Q: The target is an HTH tetR-type domain-containing protein from Alphaproteobacteria.

Target sequence: MPPPKPNEAEKKTKPTRRRGAALEKVLLEVAWEQLAAVGYRNFTMEAVADGARTSRSVIYRRWASRAELASAAIASHLAQDPIEMPDLGCLRDELLCVLQQSMDRGAFTAGVMARDMVDIYRETGTTPAALREAIMGTEGELLNRMIERAISRGELSGEGLTPRIISLARDLLRHEQFMTMSPPPHSVIVEILDDIVMPLLTRRS

Starting binder sequence: SGEYNNYFYIGLVNFFEQFGIDDDEREALEDIFKNGDFTAKTLREFLEKFMEDHPENLKDMTLDELFEEAMLVLFMVYLLL

This is the structural model for those sequences.
Amino acid sequence: MPPPKPNEAEKKTKPTRRRGAALEKVLLEVAWEQLAAVGYRNFTMEAVADGARTSRSVIYRRWASRAELASAAIASHLAQDPIEMPDLGCLRDELLCVLQQSMDRGAFTAGVMARDMVDIYRETGTTPAALREAIMGTEGELLNRMIERAISRGELSGEGLTPRIISLARDLLRHEQFMTMSPPPHSVIVEILDDIVMPLLTRRS
Amino acid sequence: SGEYNNYFYIGLVNFFEQFGIDDDEREALEDIFKNGDFTAKTLREFLEKFMEDHPENLKDMTLDELFEEAMLVLFMVYLLL
């Protein structure tokens, strides 16, 4: 389903200008549509302003460059299909479920984003870490919430947990996939989780 | 053939769609990944054939440039995992 056209959205909202977070969401939706239609090489701040029926200055106040706008649009698009955090009563099963969901969604991410990300990367000269953070920055919030819930259930103390320990399952799976150029077998996901990640998460009980 | 769920394969197919990749080419690329045959040599051989079959769409690119673009696509897929 395509999003409502800007004119229709304006008729259903404030009489003159959209404000704050509601405006940002509309701008990012229009930006995503433009990016998908013409690709990053033909992507312009002007076309986004025209499509959203707003001025270029409104857009430039929020994003300093087309690369920043495109990155934000990609991030906003990915957030529309979030990984669901189940309440299964134990962290191990919840992590397995989340890891399986993320493997199932990798095709969507790769198929939609990789080409445009190459062009953004070349244009900006940014680091891989900064690019990933711009696109995938909410990933760590889910893991932190899962761990906090596990701590409240008494499953682990939280003592000695560092960012690298928290991210380890994804990091090892990413490495496995890149080195084999293949999706990981389910048994590899279970091995990483049961033999490495869970022991580390629970080592300081 | 188009149902093979390998993120690196999917990223390359999406990249090559701009040049008109067809179903036989999708299958050839898929076979490289499925058979464990992904090497610099097999990728370059695929790209050489692909350029021969799409001369107008790739007229402004060399084999080395297309190889570099393909490798950057794979790196971007890695960043998204």

A: All structures here are models, so every effect on binding is a prediction rather than a measurement.

Q: The binder's G11, in helix 1, makes no steady contact with the target. How would you characterise the impact of G11A on the bound state?

A: The bound state is predicted to be essentially unaltered. The new methyl group rests against the target's A110, but contacts elsewhere are both gained and lost, perhaps cancelling out. The starting design remains the running best.

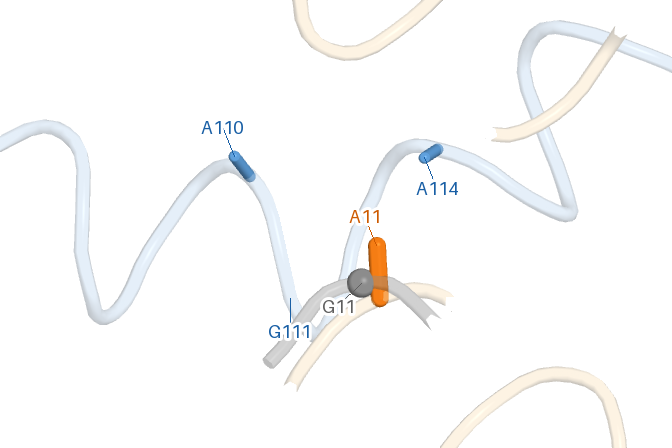
G11A beside the target's A110, G111 and A114, with the old side chain gray, the new one orange and target residues blue. In every panel, a dashed line is a polar contact in that particular model; a bond that most other predictions lack is treated as absent in the text.

Q: Q18, also in helix 1, lies against the target's R115. Is binding lost with Q18E?

A: No, in the model it's preserved at about the same level. Glutamate forms a salt bridge with R115, but the cost of stripping water from both charges may offset their attraction. The mutation isn't kept.

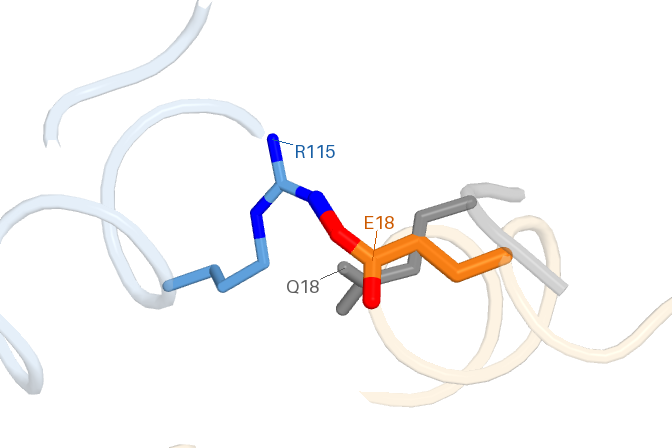
Q18E with the target's R115.

Q: L79, in helix 4, touches the target's P128, and its backbone hydrogen-bonds to the target's R132. I'm worried L79V might wreck binding. Should I be?

A: No, it's predicted to enhance it. Valine keeps both interactions and also packs against R132. The binder's L72, V73 and Y78 gain contacts, while M76 and L80 lose some. The shorter side chain may let helix 4 settle more comfortably against the target. This design becomes the running best.

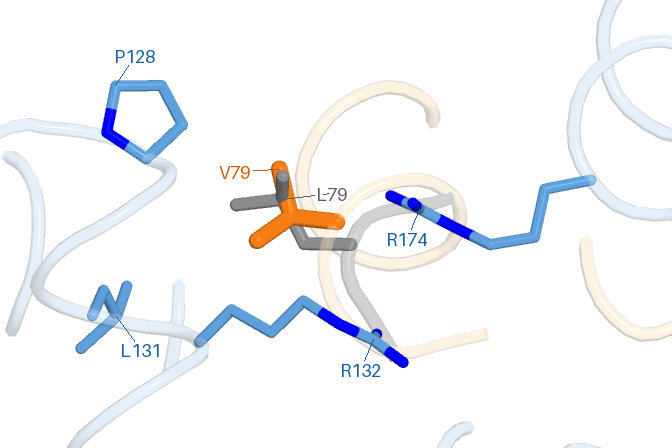
L79V among the target's P128, L131, R132 and R174.

Q: Y7, at the start of helix 1, hydrogen-bonds to the backbone of the target's M103 and contacts M103, G106, A107 and Q177. Is the Y7P variant worth pursuing for binding?

A: Yes, it's predicted to bind better. Proline gives up the hydrogen bond and sits against the target's A107 and P183, while the binder's L80 and L81 gain contacts with the target's M113 and A110. Proline often suits a helix's first turn, and removing the bulky tyrosine may make room for the binder's tail. The running best now carries L79V and Y7P.

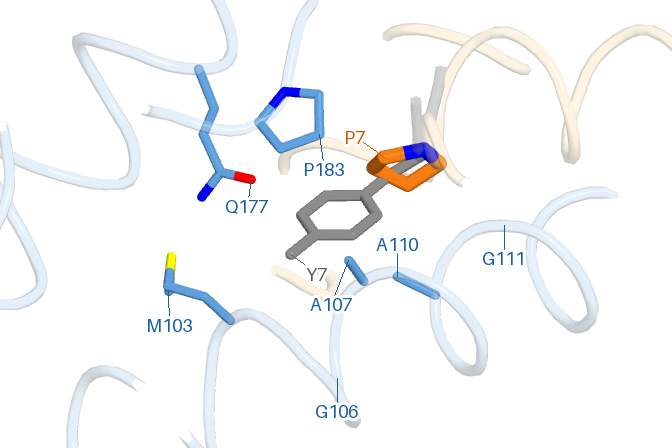
Y7P near the target's M103, A107, Q177 and P183.

Q: In that design, G11 only grazes the target's G111. Does G11A strengthen or weaken the complex now?

A: It does neither in the prediction. Alanine packs against G111, while backbone hydrogen bonds shift at the binder's tail. A methyl group seems to fit here but add little, so glycine stays.

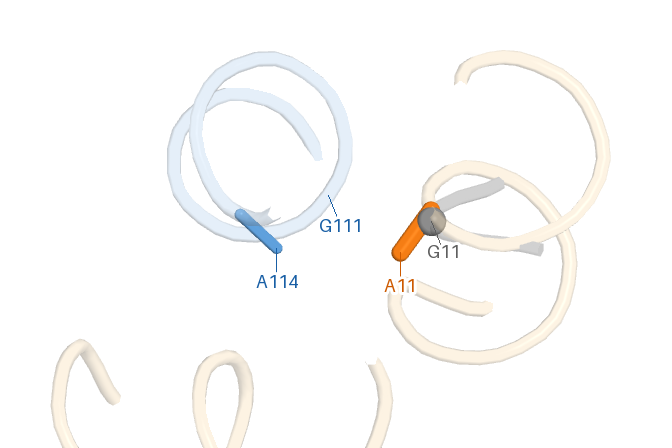
G11A beside the target's G111 and A114.

Q: Q18 now just brushes the target's R41 and R115. Would ordering Q18E give me a better binder than the running best?

A: No, the expectation is an equivalent binder. Both E18 and the binder's E69 form salt bridges with R115, yet pairing with this arginine again brings no clear benefit. Glutamine stays.

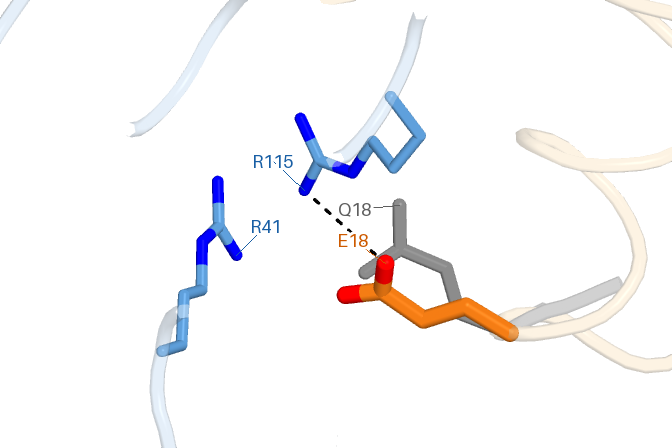
Q18E with the target's R41 and R115.

Q: L72, in helix 4, rests on the target's V118. What does L72M do to the bound state?

A: Its computed stability hardly moves. Methionine keeps V118 and also reaches the target's Y121, though ordering a more flexible side chain may cost what that contact earns. Leucine is retained.

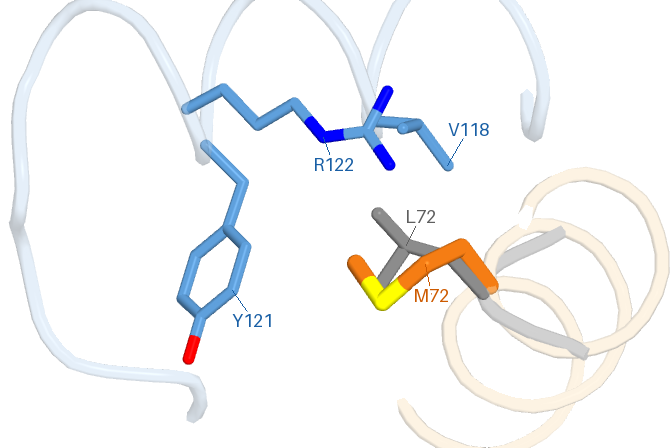
L72M near the target's V118, Y121 and R122.

Q: V77, in the same helix, makes only glancing contact with the target's A110, G111 and A114. Is binding lost with V77A?

A: No, it's predicted to hold steady. Alanine still skims A110 and A114, which suggests the valine contributes little to the interface. The running best is unchanged.

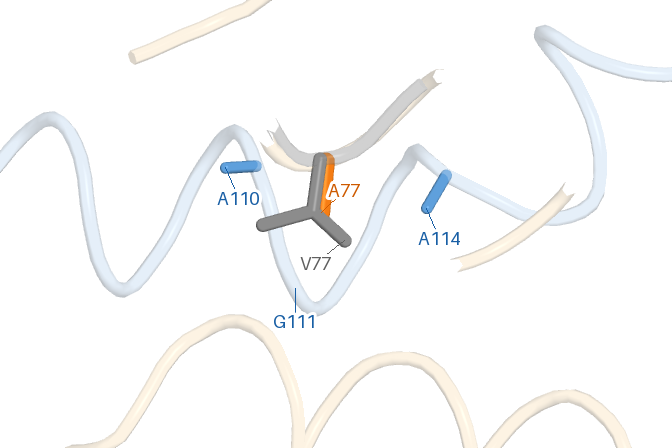
V77A facing the target's A110, G111 and A114.

Q: M76, in helix 4, nestles among the target's A114, M117, V118, Y121 and L131. Should I worry that M76I might wreck binding?

A: No, it seems to leave modelled binding alone. Isoleucine keeps all those partners except L131, and the binder's F75 picks up Y121. This hydrophobic patch apparently accepts either shape. Methionine stays.

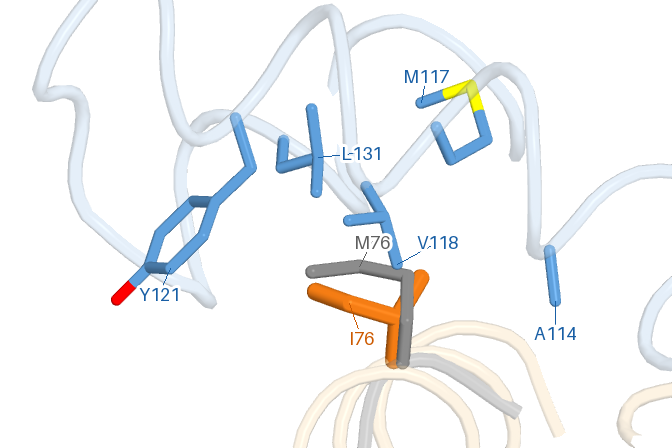
M76I among the target's A114, M117, V118, Y121 and L131.

Q: I10, in helix 1, lies against the target's F108, G111 and V112. Is I10W worth pursuing?

A: Not for binding, which is predicted to be about the same. Tryptophan contacts the target's A107 instead, while the binder's P7 trades A107 and P183 for G106. The large ring appears to rearrange the packing without improving it, and isn't adopted.

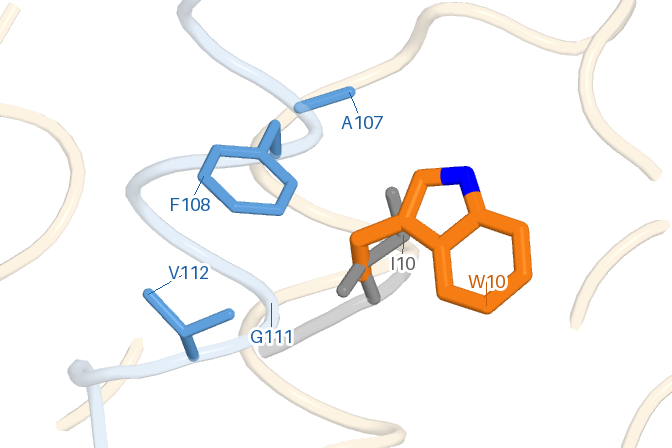
I10W near the target's A107, F108, G111 and V112.

Q: F15, further along helix 1, hardly reaches the target's R115. Does F15M strengthen or weaken the complex?

A: Neither, according to the model. Methionine is just as marginal against R115, so the aromatic ring probably matters little to the target. The mutation is set aside.

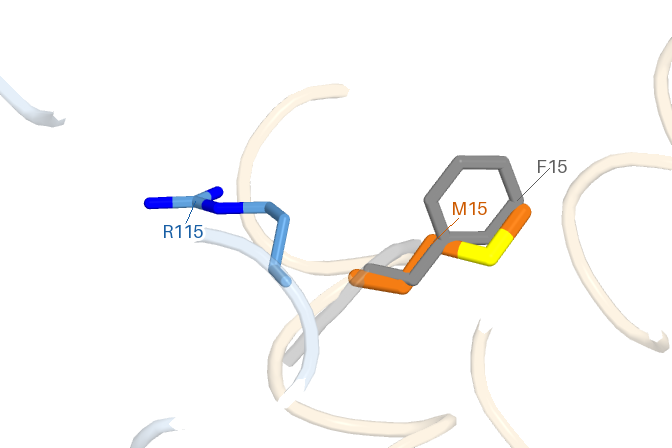
F15M with the target's R115.

Q: N5, in the loop before helix 1, lightly touches the target's F108 and P183. Would ordering N5I get me a better binder?

A: No, a comparable one is predicted. Isoleucine only grazes the target's A107 and P183, and a hydrophobic side chain presumably gains little unless it is buried. Asparagine stays.

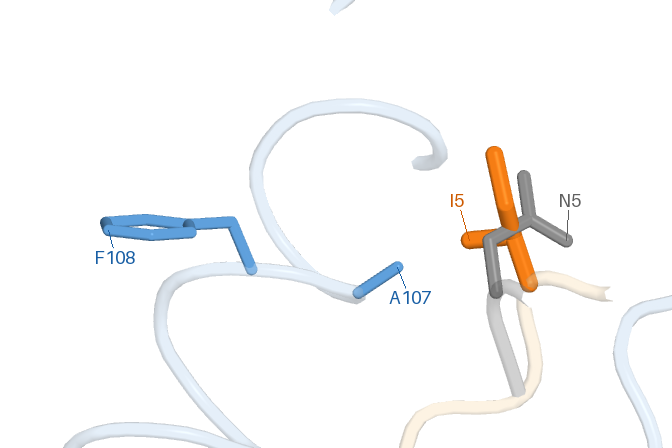
N5I near the target's A107 and F108.

Q: N14, in helix 1, hydrogen-bonds to the backbone of the target's V112. How does N14D affect the bound state?

A: The modelled bound state is about as stable as before. Aspartate replaces that hydrogen bond with a salt bridge to the target's R115, plausibly an even trade. It isn't carried forward.

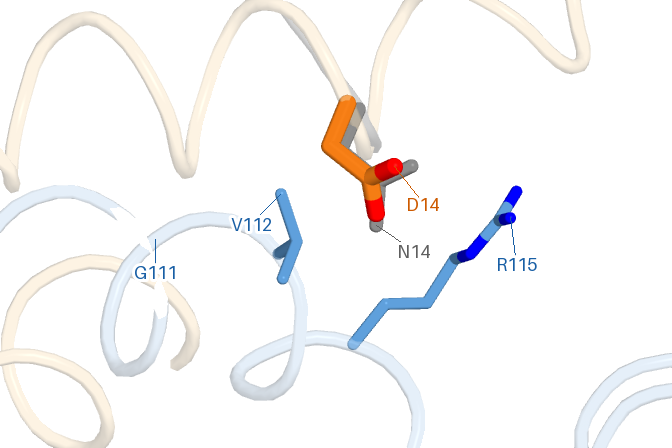
N14D beside the target's G111, V112 and R115.

Q: Back to L72 and its contact with the target's V118. Is binding lost with L72V?

A: No, the prediction has it preserved. Valine still reaches V118. With leucine, methionine and valine faring alike, hydrophobic contact here seems insensitive to side-chain length. The running best stands.

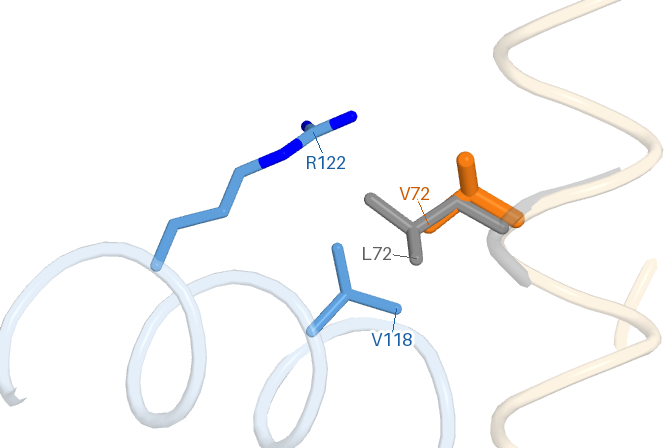
L72V near the target's V118 and R122.

Q: F33, in helix 2, packs against the target's M181. Should I be nervous about F33L?

A: No, binding is expected to stay much as it is. Leucine scarcely reaches M181, but the binder's F8, F38 and L74 also surround that methionine and may cover the loss. Phenylalanine remains.

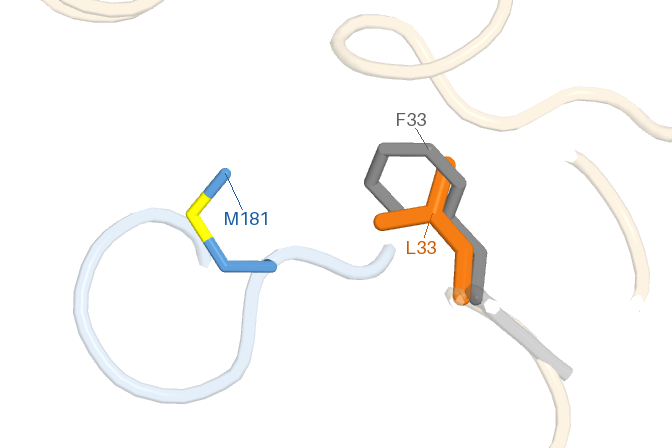
F33L with the target's M181.

Q: E69, in helix 4, forms a salt bridge with the target's R122. Is E69A worth pursuing for binding?

A: No, predicted binding is essentially unchanged. Alanine loses the salt bridge and makes only faint contact with R122, suggesting that this charge pair contributes little overall. The mutation isn't kept.

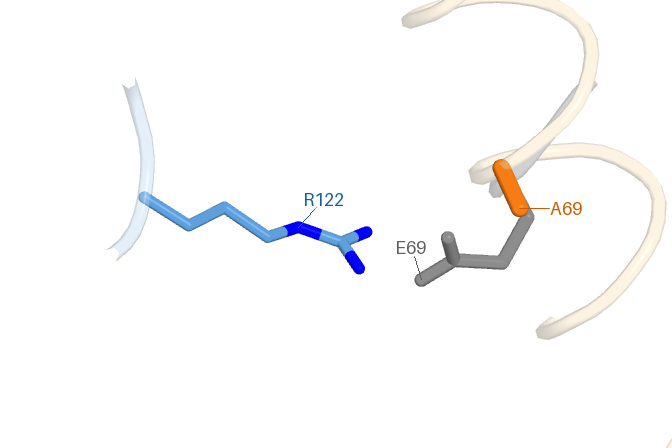
E69A with the target's R122.

Q: Which design is best overall?

A: The starting binder with Y7P and L79V. It is predicted to bind better than the start, and its interface is modelled with confidence.

Final binder sequence: SGEYNNPFYIGLVNFFEQFGIDDDEREALEDIFKNGDFTAKTLREFLEKFMEDHPENLKDMTLDELFEEAMLVLFMVYVLL

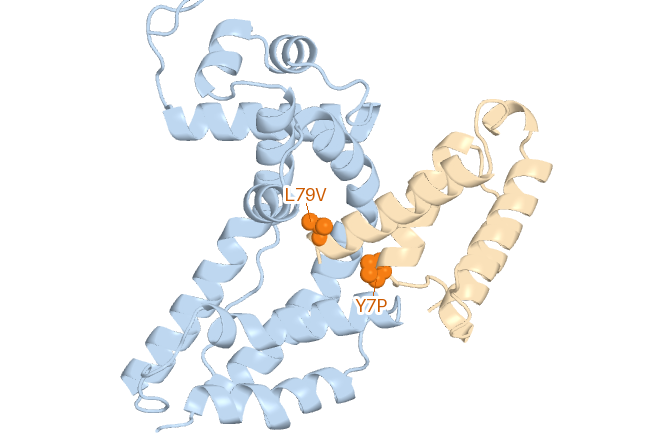
The final complex, with the target pale blue, the binder pale orange and the side chains changed by Y7P and L79V as orange spheres.

Q: So what does this target want from a binder?

A: The predictions favor a largely hydrophobic interface built on helices 1 and 4. In helix 4, the binder's L72, M76 and L80 cover the target's helical surface from A110 to Y121, with M76 and L80 also reaching L131 and I135. Position 72 accepts leucine, methionine or valine, and position 76 methionine or isoleucine. The binder's F75 and V79 meet the target's P128, while the backbones of Y78, V79 and L81 hydrogen-bond to the target's R132 and R174.

On the other side, the binder's I10 lies on the target's F108, G111 and V112, and its aromatic F8 and Y78 contact the target's F178. The target's M181 is ringed by nonpolar binder side chains and accepts a backbone hydrogen bond from the binder's N6. Several of these positions are never mutated, so their roles are inferred from contacts alone.

The predicted gains come from compact side chains: proline at binder position 7 and valine at 79. The models argue against returning to the bulkier tyrosine and leucine there, although shrinking positions 33, 69, 72 or 77 brings no gain. They also give no reason to add bulk at position 10 or to chase salt bridges with the target's R115. What they favor is a well-fitted nonpolar surface, which an extra contact doesn't necessarily improve.